The target is a thioredoxin-like fold domain-containing protein from Acetobacterium.

Target sequence: MHEIWIIGTNPPCPRCGLLTHLIETIVSAENKAATVRHLAYTDPKASDFAHTQGLIPGTAKNVARLLDLPIDPVLLNQCYDRRDDPENLPYEPYNQFGWTYALDQYLQPYEQAAKGVGILMTPVLIINGQLKHAGSVPPLTDLTRWLNAL

Starting minibinder sequence: SRREAVRRFRRLLRRGDFEEMARLIERARAQGDDELVVALYVAFSLEVARNPSIRGSFSRHIERVRRRGESSPSEAALERLARIVRSLQ

Computed backbone of the complex, before any changes:
Amino acid sequence: MHEIWIIGTNPPCPRCGLLTHLIETIVSAENKAATVRHLAYTDPKASDFAHTQGLIPGTAKNVARLLDLPIDPVLLNQCYDRRDDPENLPYEPYNQFGWTYALDQYLQPYEQAAKGVGILMTPVLIINGQLKHAGSVPPLTDLTRWLNAL
Amino acid sequence: SRREAVRRFRRLLRRGDFEEMARLIERARAQGDDELVVALYVAFSLEVARNPSIRGSFSRHIERVRRRGESSPSEAALERLARIVRSLQ
């Protein structure tokens, strides 16, 4: 039985919720022998895993604070308003939960900087105890490859 | 393009043309386009999660197919979609 962990926020942020839904959809459709477990980044088990990576778990907001590069709420709201962008496909139905491609693009610099400031940035994907991805929804190509290997 | 395929799939889903939906999945699988297959599963899952009417129509379709016992080229895709529906409950 394979084990998949998703570390995110509680309640789920848009990116954490989307990643969860993608994993559960693929595992169910393909009948993978895997369990999916969701952890808040504040859970001691999340801290324990992050410490094995030399990091602490955190969000884009935590990274922004450490970089002194604040998330601009006006720009963030503009990302949420870009529901009709063609780049949202195939996830466009998920827009109702606050995710858009523009949001991922806006947060990408924080994702890229996170490990440099000591943060294992949510959403985090762990498969069989191995860190696969952190800081964004992984590209479908990578996610498909990782899950097909199970 | 993959975007066009997803848009077509979503139109079929909203119209309840479940057999053509399943054929699109089987075509993508036959072509080895794993990304498109996953994109179609995701489009299905997100739509049925937010639309109980579509979820109900799909479940009734699956029951009709099972009752008739007919073999179909799209049967494997329909079963995978049925697993997605069960996981949402």

All structures and binding changes here are computed predictions, not experimental observations.

Q: What does Tyr41Lys/Arg83Trp do to the binder? Tyr41, in helix 3, lies against target Ala29 and Glu30 and hydrogen-bonds to the latter. Arg83, in helix 5, hydrogen-bonds to the target backbone at Ser28 and Ala29 and touches Asn31.

A: The variant ranks far lower than the start and cannot be placed reliably. Losing either the ring or arginine's backbone bonds could be responsible.

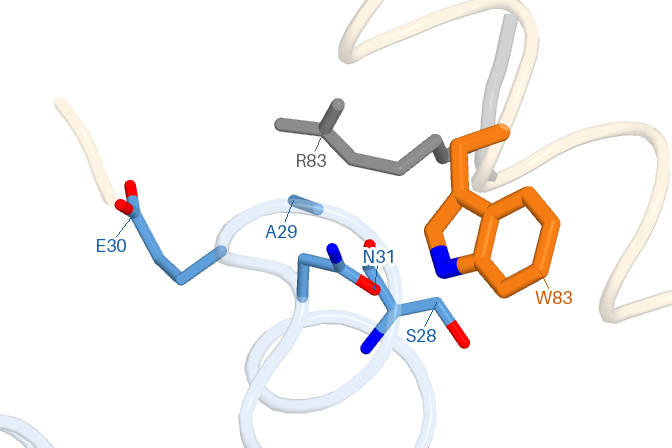
Arg83Trp overlaid on the earlier pose near target Ser28 to Asn31, with old side chains gray, new ones orange and target residues blue. These views use one predicted model apiece and draw its polar contacts as dashes; only those that persist from model to model count as bonds in the text.

Q: And Ser45Thr/Ile84Gln? Ser45, in helix 3, hydrogen-bonds to target His21 and Thr25, while Ile84, in helix 5, rests on target Thr25 and Ala29.

A: The pair is predicted to destabilize the complex greatly, leaving its geometry uncertain. Threonine retains a hydroxyl, whereas polar glutamine may suit isoleucine's nonpolar contact poorly.

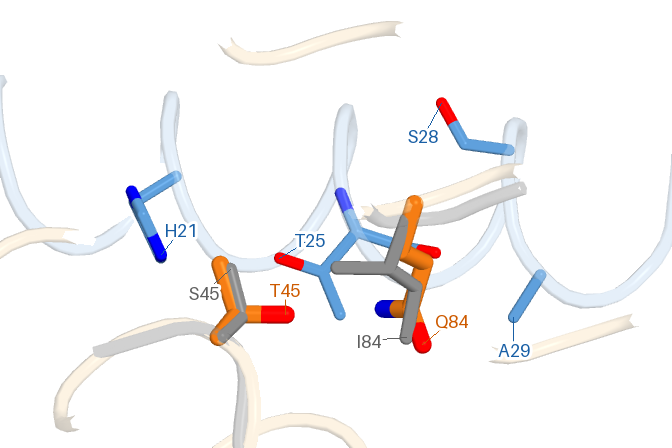
Ser45Thr/Ile84Gln overlaid on the earlier pose beside target His21, Thr25 and Ala29.

Q: How does Glu35Asn/Arg80Leu fare? Glu35, in helix 3, touches target Leu140 and hydrogen-bonds to Thr141. Arg80, in helix 5, meets target Ala29 and forms a salt bridge with Glu30.

A: It ranks much lower, with no dependable binding arrangement. Leucine cannot form the salt bridge, and asparagine has less reach than glutamate; either could matter.

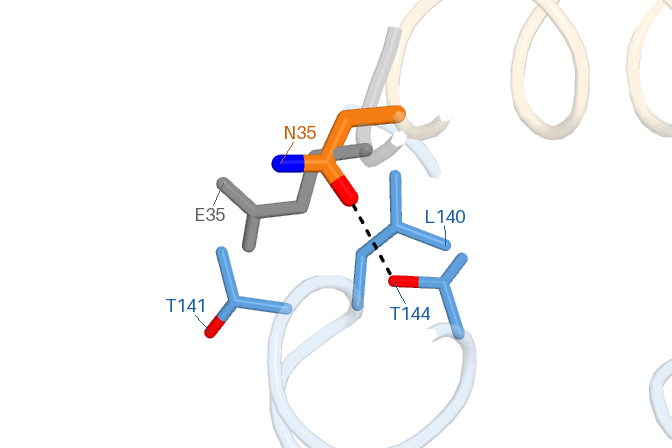
Glu35Asn with target Leu140, Thr141 and Thr144.

Q: What about Arg29Gln/Ala39Arg? The binder's Arg29, in helix 2, also pairs with target Glu30, and Ala39, in helix 3, sits against target Pro90.

A: Strong destabilization is predicted, and the docking is unresolved. The swaps remove a charge partner for Glu30 and put a long, charged side chain by a nonpolar surface, both plausible costs.

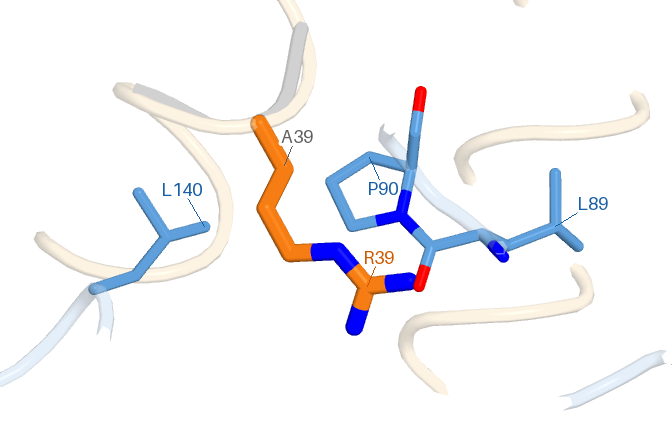
Ala39Arg overlaid on the earlier pose near target Leu89, Pro90 and Leu140.

Q: What happens with Glu35Ser/Ala39Tyr, at the binder's contacts with target Leu140, Thr141 and Pro90?

A: This variant ranks far lower and finds no trustworthy fit. Serine may be too short to replace glutamate, or the rigid tyrosine ring may fit badly.

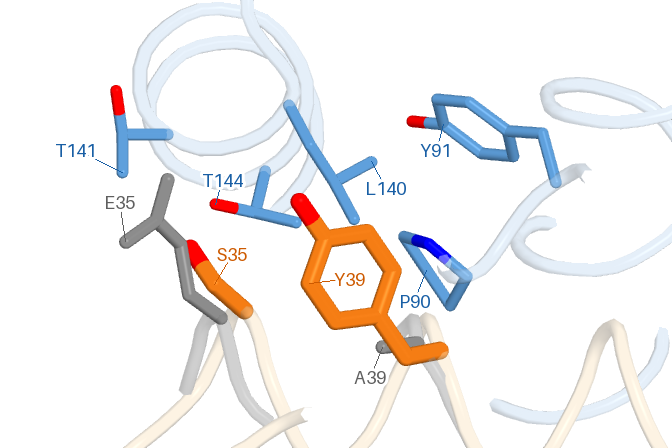
Glu35Ser/Ala39Tyr among target Pro90, Tyr91, Leu140 and Thr141.

Q: How does Arg7Glu/Glu35Gln compare? Arg7, in helix 1, has no lasting target contact, and Glu35 is the partner of target Thr141.

A: It ranks well below the start, its placement again uncertain. Glutamine preserves glutamate's size, so charge may matter at 35, but the charge reversal at 7 could also disturb the binder.

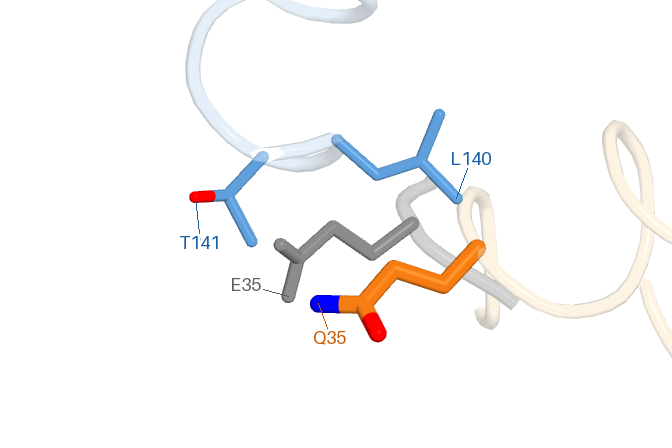
Glu35Gln beside target Leu140 and Thr141.

Q: What comes of Asp34Arg/Ser45Arg? Asp34, in helix 3, only grazes target Thr144 and Asn148, while Ser45 bonds to target His21 and Thr25.

A: The swaps are predicted to destabilize the complex substantially. Arg34 stays peripheral, and Arg45 keeps the His21 bond, touches Thr25 and adds a salt bridge to target Glu24. These contacts do not explain the drop.

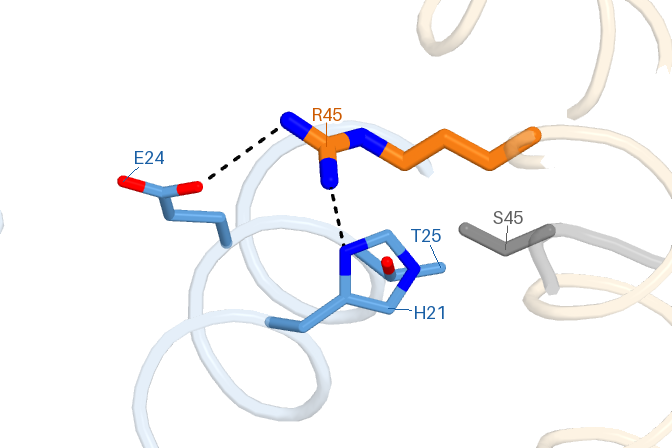
Ser45Arg with target His21, Glu24 and Thr25.

Q: And Arg80Lys/Ile84Tyr? Both old residues contact target Ala29, with Arg80 also reaching Glu30 and Ile84 reaching Thr25.

A: The variant ranks far lower, and its position on the target is doubtful. Lysine preserves the charge but not arginine's hydrogen-bonding geometry, and tyrosine may crowd the target helix.

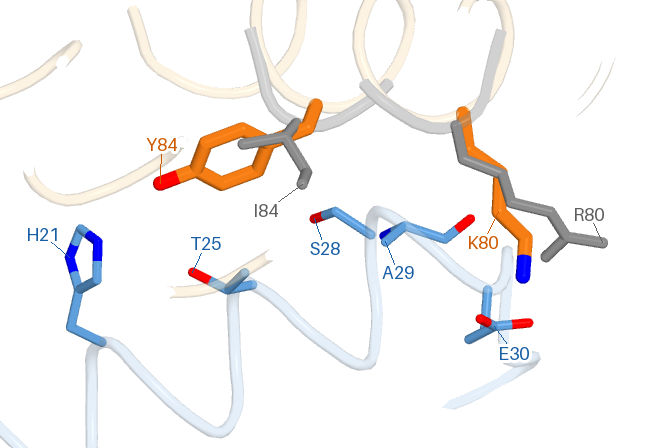
Arg80Lys/Ile84Tyr overlaid on the earlier pose near target Thr25, Ala29 and Glu30.

Q: What does Val42Met/Leu46Gln do? In helix 3, Val42 touches target Leu22, and Leu46 lies against target His21 and Pro93.

A: The pair is predicted to stabilize the complex and becomes the working design. Met42 reaches target His21, Leu22, Thr25 and Tyr94, while Gln46 hydrogen-bonds to the Pro93 backbone, although binder Ser87 loses its bond to target Ser28. Long, flexible methionine probably fills the space between the target helices more fully than valine, but the two swaps cannot be credited separately.

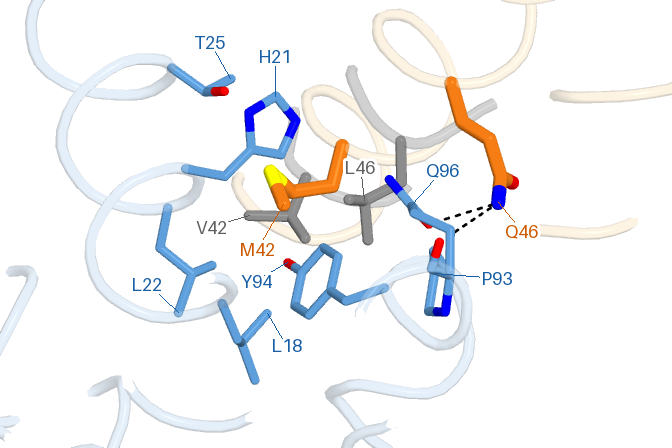
Val42Met/Leu46Gln among target His21, Leu22, Thr25, Pro93 and Tyr94.

Q: How does Glu19Asp/Ser45Arg fare? Glu19, in helix 2, makes no regular target contact, and Ser45 now bonds to target His21.

A: The ranking is essentially unchanged, so neither swap is kept. Asp19 remains unengaged, while Arg45 touches target His21, pairs with Glu24 and hydrogen-bonds to Thr25. Arginine seems tolerable here, casting suspicion on Asp34Arg in the earlier pairing, though the background has changed.

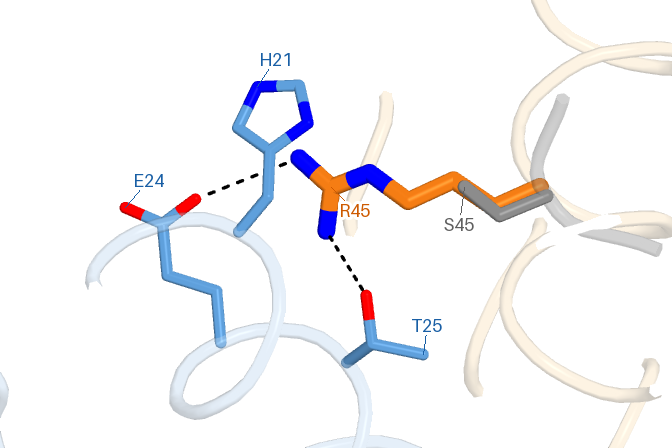
Ser45Arg beside target His21, Glu24 and Thr25.

Q: What about Ala39Leu/Ser45Arg? Ala39 just brushes target Pro90 and Pro93, and Ser45 bonds to target His21.

A: This variant ranks higher and becomes the working design. Leu39 nestles against target Tyr91, Tyr94 and Leu140, and Arg45 rests on and bonds to His21. Binder Met42 trades target Tyr94 for Phe97, and binder Val6 gains target Pro93. Since Ser45Arg brought no gain before, leucine filling a hydrophobic patch is the likelier cause. Arginine and tyrosine may have had the wrong polarity or shape for it.

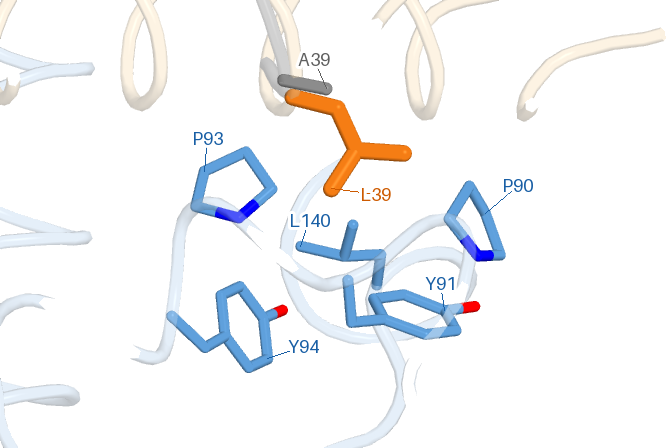
Ala39Leu among target Pro90, Tyr91, Tyr94 and Leu140.

Q: What happens with Arg45Gln/Ser87Asp? Arg45 engages target His21, while Ser87, in helix 5, hardly meets target Ser28.

A: It ranks far below the working design. Gln45 preserves the His21 contacts and Asp87 hydrogen-bonds to Ser28, while binder Val6 loses target Pro93. The contacts explain little, though the shift toward negative charge might be unfavorable near target Glu24 and Glu30.

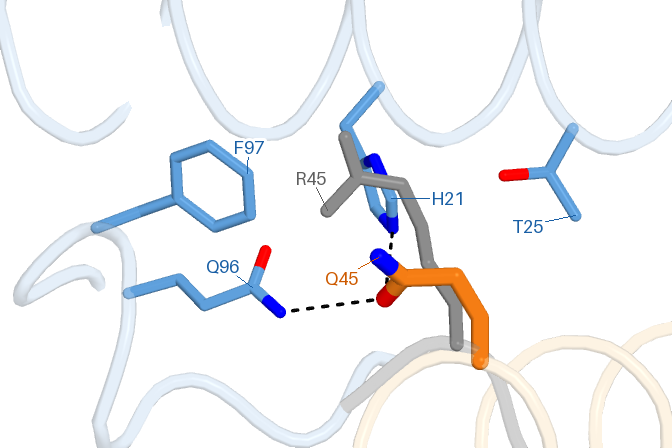
Arg45Gln with target His21, Thr25, Gln96 and Phe97.

Q: And Tyr41Val/Ile84Trp? Tyr41 touches target Ala29 and bonds to Glu30, and Ile84 covers target Thr25 and Ala29.

A: A large destabilization is predicted, with no convincing placement. Valine cannot supply tyrosine's hydrogen bond, and tryptophan may be too bulky at 84.

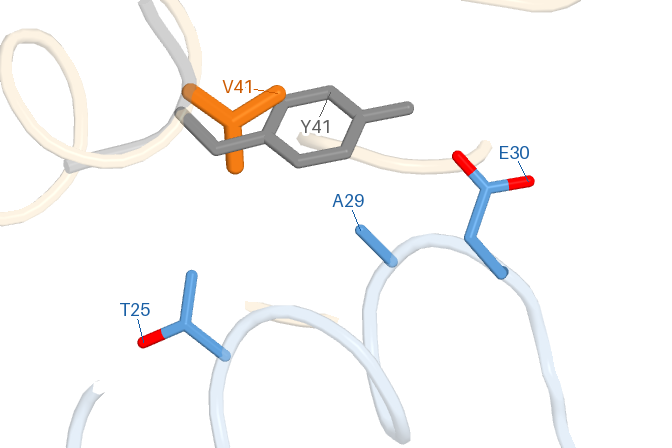
Tyr41Val overlaid on the earlier pose near target Thr25, Ala29 and Glu30.

Q: How does Glu35Asp/Ile84Val compare? Glu35 contacts target Leu140 and Thr141, bonding to the latter's backbone, and Ile84 spans target Thr25 and Ala29.

A: The variant ranks lower. Asp35 hydrogen-bonds to target Thr141 and Thr144, but Val84 keeps only Ala29, and binder Arg10 loses its salt bridge to target Glu92. Each side chain is a carbon shorter, which may loosen the fit despite similar chemistry.

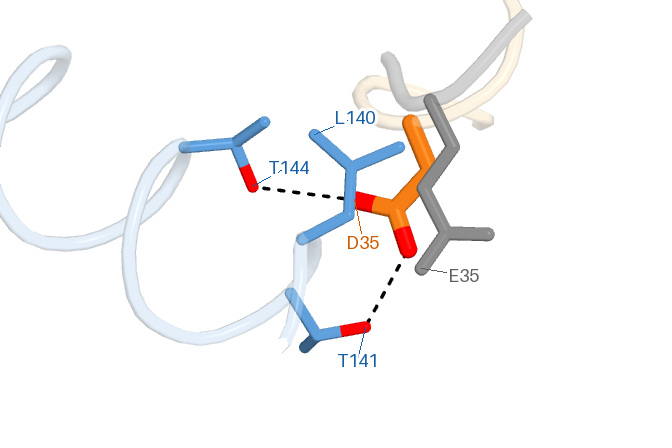
Glu35Asp beside target Leu140, Thr141 and Thr144.

Q: What comes of Asp34Ala/Glu35Tyr? Asp34 now touches target Thr144 and hydrogen-bonds to Asn148, next to Glu35 on target Leu140 and Thr141.

A: The complex is predicted to be greatly destabilized. Ala34 only skims Thr144, and Tyr35 lies against target Pro90 and Leu140. The bonds to Asn148 and Thr141 disappear, as does binder Arg10's salt bridge, suggesting that nonpolar contact cannot replace these polar links.

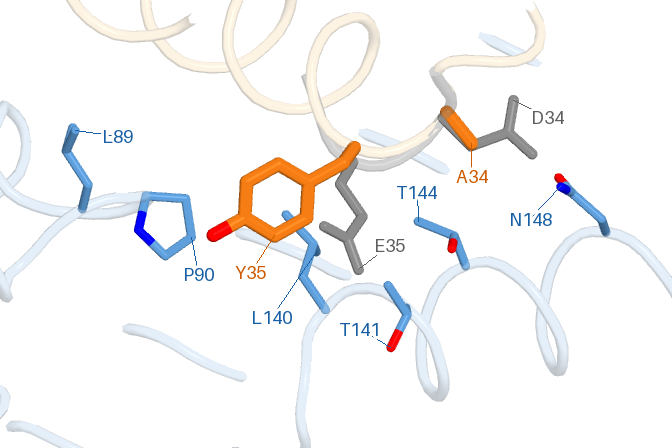
Asp34Ala/Glu35Tyr near target Pro90, Leu140, Thr141, Thr144 and Asn148.

Q: What does Arg3Ile/Ile84Asn do? Arg3, in helix 1, leans on target Leu89, and Ile84 on target Thr25 and Ala29.

A: It ranks much lower. Ile3 retains Leu89, while Asn84 keeps Ala29 and bonds to target Ser28 but gives up Thr25. Binder Val6 and Arg10 also lose their partners. As with glutamine, a polar amide may be a poor substitute at 84, though the helix 1 swap could contribute.

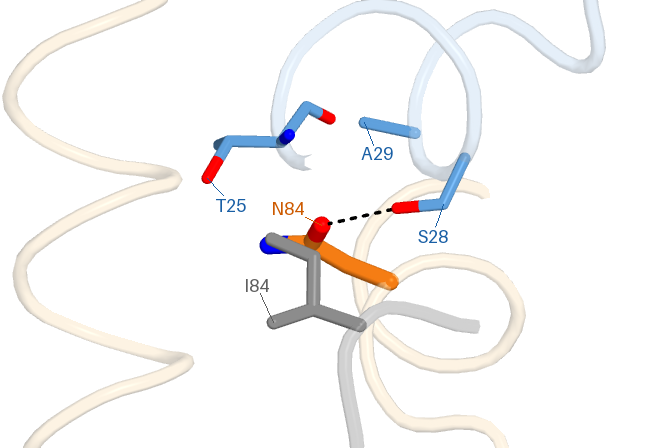
Ile84Asn with target Thr25, Ser28 and Ala29.

Q: How does Val37Ile/Met42Ala fare? Val37, in helix 3, has no persistent target contact. Met42 touches target Leu22, Thr25 and Phe97, and its backbone bonds to Gln96.

A: The pair is predicted to destabilize the complex sharply. Ile37 remains unengaged, and Ala42 touches target Tyr94 and bonds to His21 through its backbone, but loses methionine's partners. An underfilled hydrophobic site is the likely reason, consistent with the gain when methionine arrived.

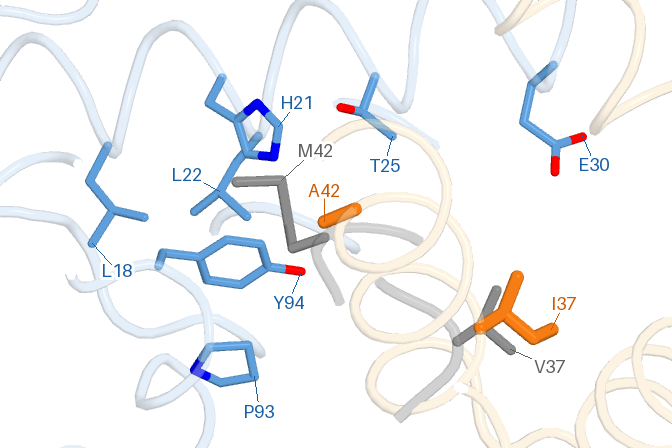
Val37Ile/Met42Ala near target His21, Leu22, Thr25 and Tyr94.

Q: What about Val38Lys/Tyr41Asn? Val38, in helix 3, sits against target Ile26 and Leu140, and Tyr41 engages target Ala29 and Glu30.

A: The variant ranks far lower, and the binder docks differently. Lys38 meets target Pro109 and Gln112, while Asn41 has no stable partner. A charge on the hydrophobic contact, the missing ring, or both probably disfavor the original arrangement.

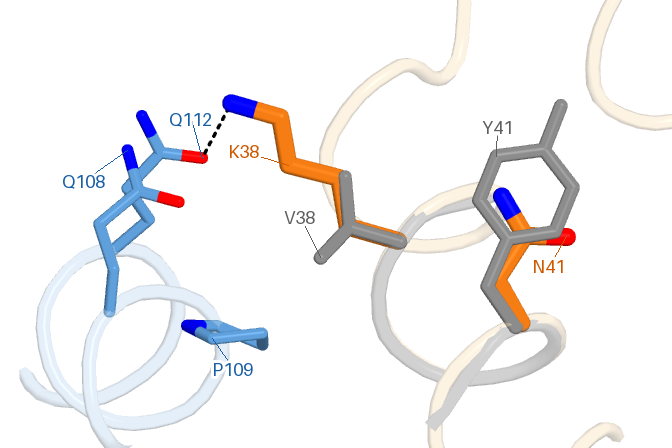
Val38Lys/Tyr41Asn with target Gln108, Pro109 and Gln112, the old binder overlaid on the variant's pose.

The best design carries Ala39Leu/Val42Met/Ser45Arg/Leu46Gln and ranks far higher than the start, with a confidently predicted interface.

Final sequence: SRREAVRRFRRLLRRGDFEEMARLIERARAQGDDELVVLLYMAFRQEVARNPSIRGSFSRHIERVRRRGESSPSEAALERLARIVRSLQ

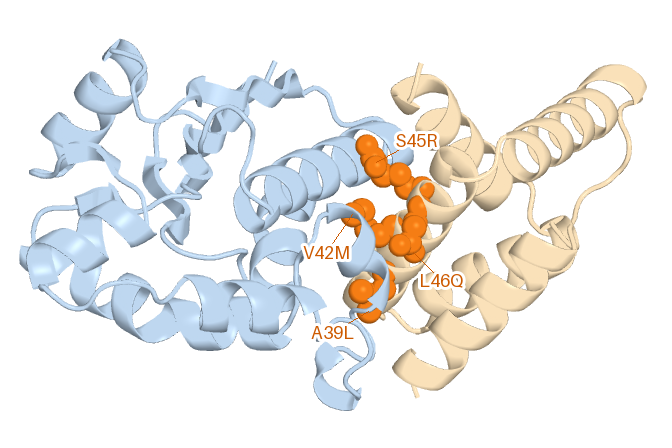
The final complex, target pale blue and binder pale orange, with side chains that differ from the start as orange spheres.

Q: What does this target want from a binder?

A: Every swap came paired, so preferences at single positions are inferences. The predictions favor a hydrophobic middle on binder helix 3: Val38 against target Ile26 and Leu140, Leu39 against Tyr91, Tyr94 and Leu140, and Met42 against Leu22, Thr25 and Phe97. On helix 5, they favor the medium-sized, nonpolar Ile84 over target Thr25 and Ala29.

Around these, they favor retaining polar links: binder Asp34 and Glu35 to target Asn148 and Thr141; binder Tyr41, Arg29 and Arg80 to target Glu30; binder Arg83 to the target backbone at Ser28 and Ala29; and binder Arg10 to target Glu92. Binder Arg45 and Gln46 fit beside target His21 and Gln96, though neither has a separately established benefit.

The predictions discourage positive charge at binder positions 34, 38 and 39, an aromatic ring at 39, shrinking Met42, replacing Glu35 or Tyr41, and polar, aromatic or smaller residues at 84. An added hydrogen bond or salt bridge is no assurance of a higher rank.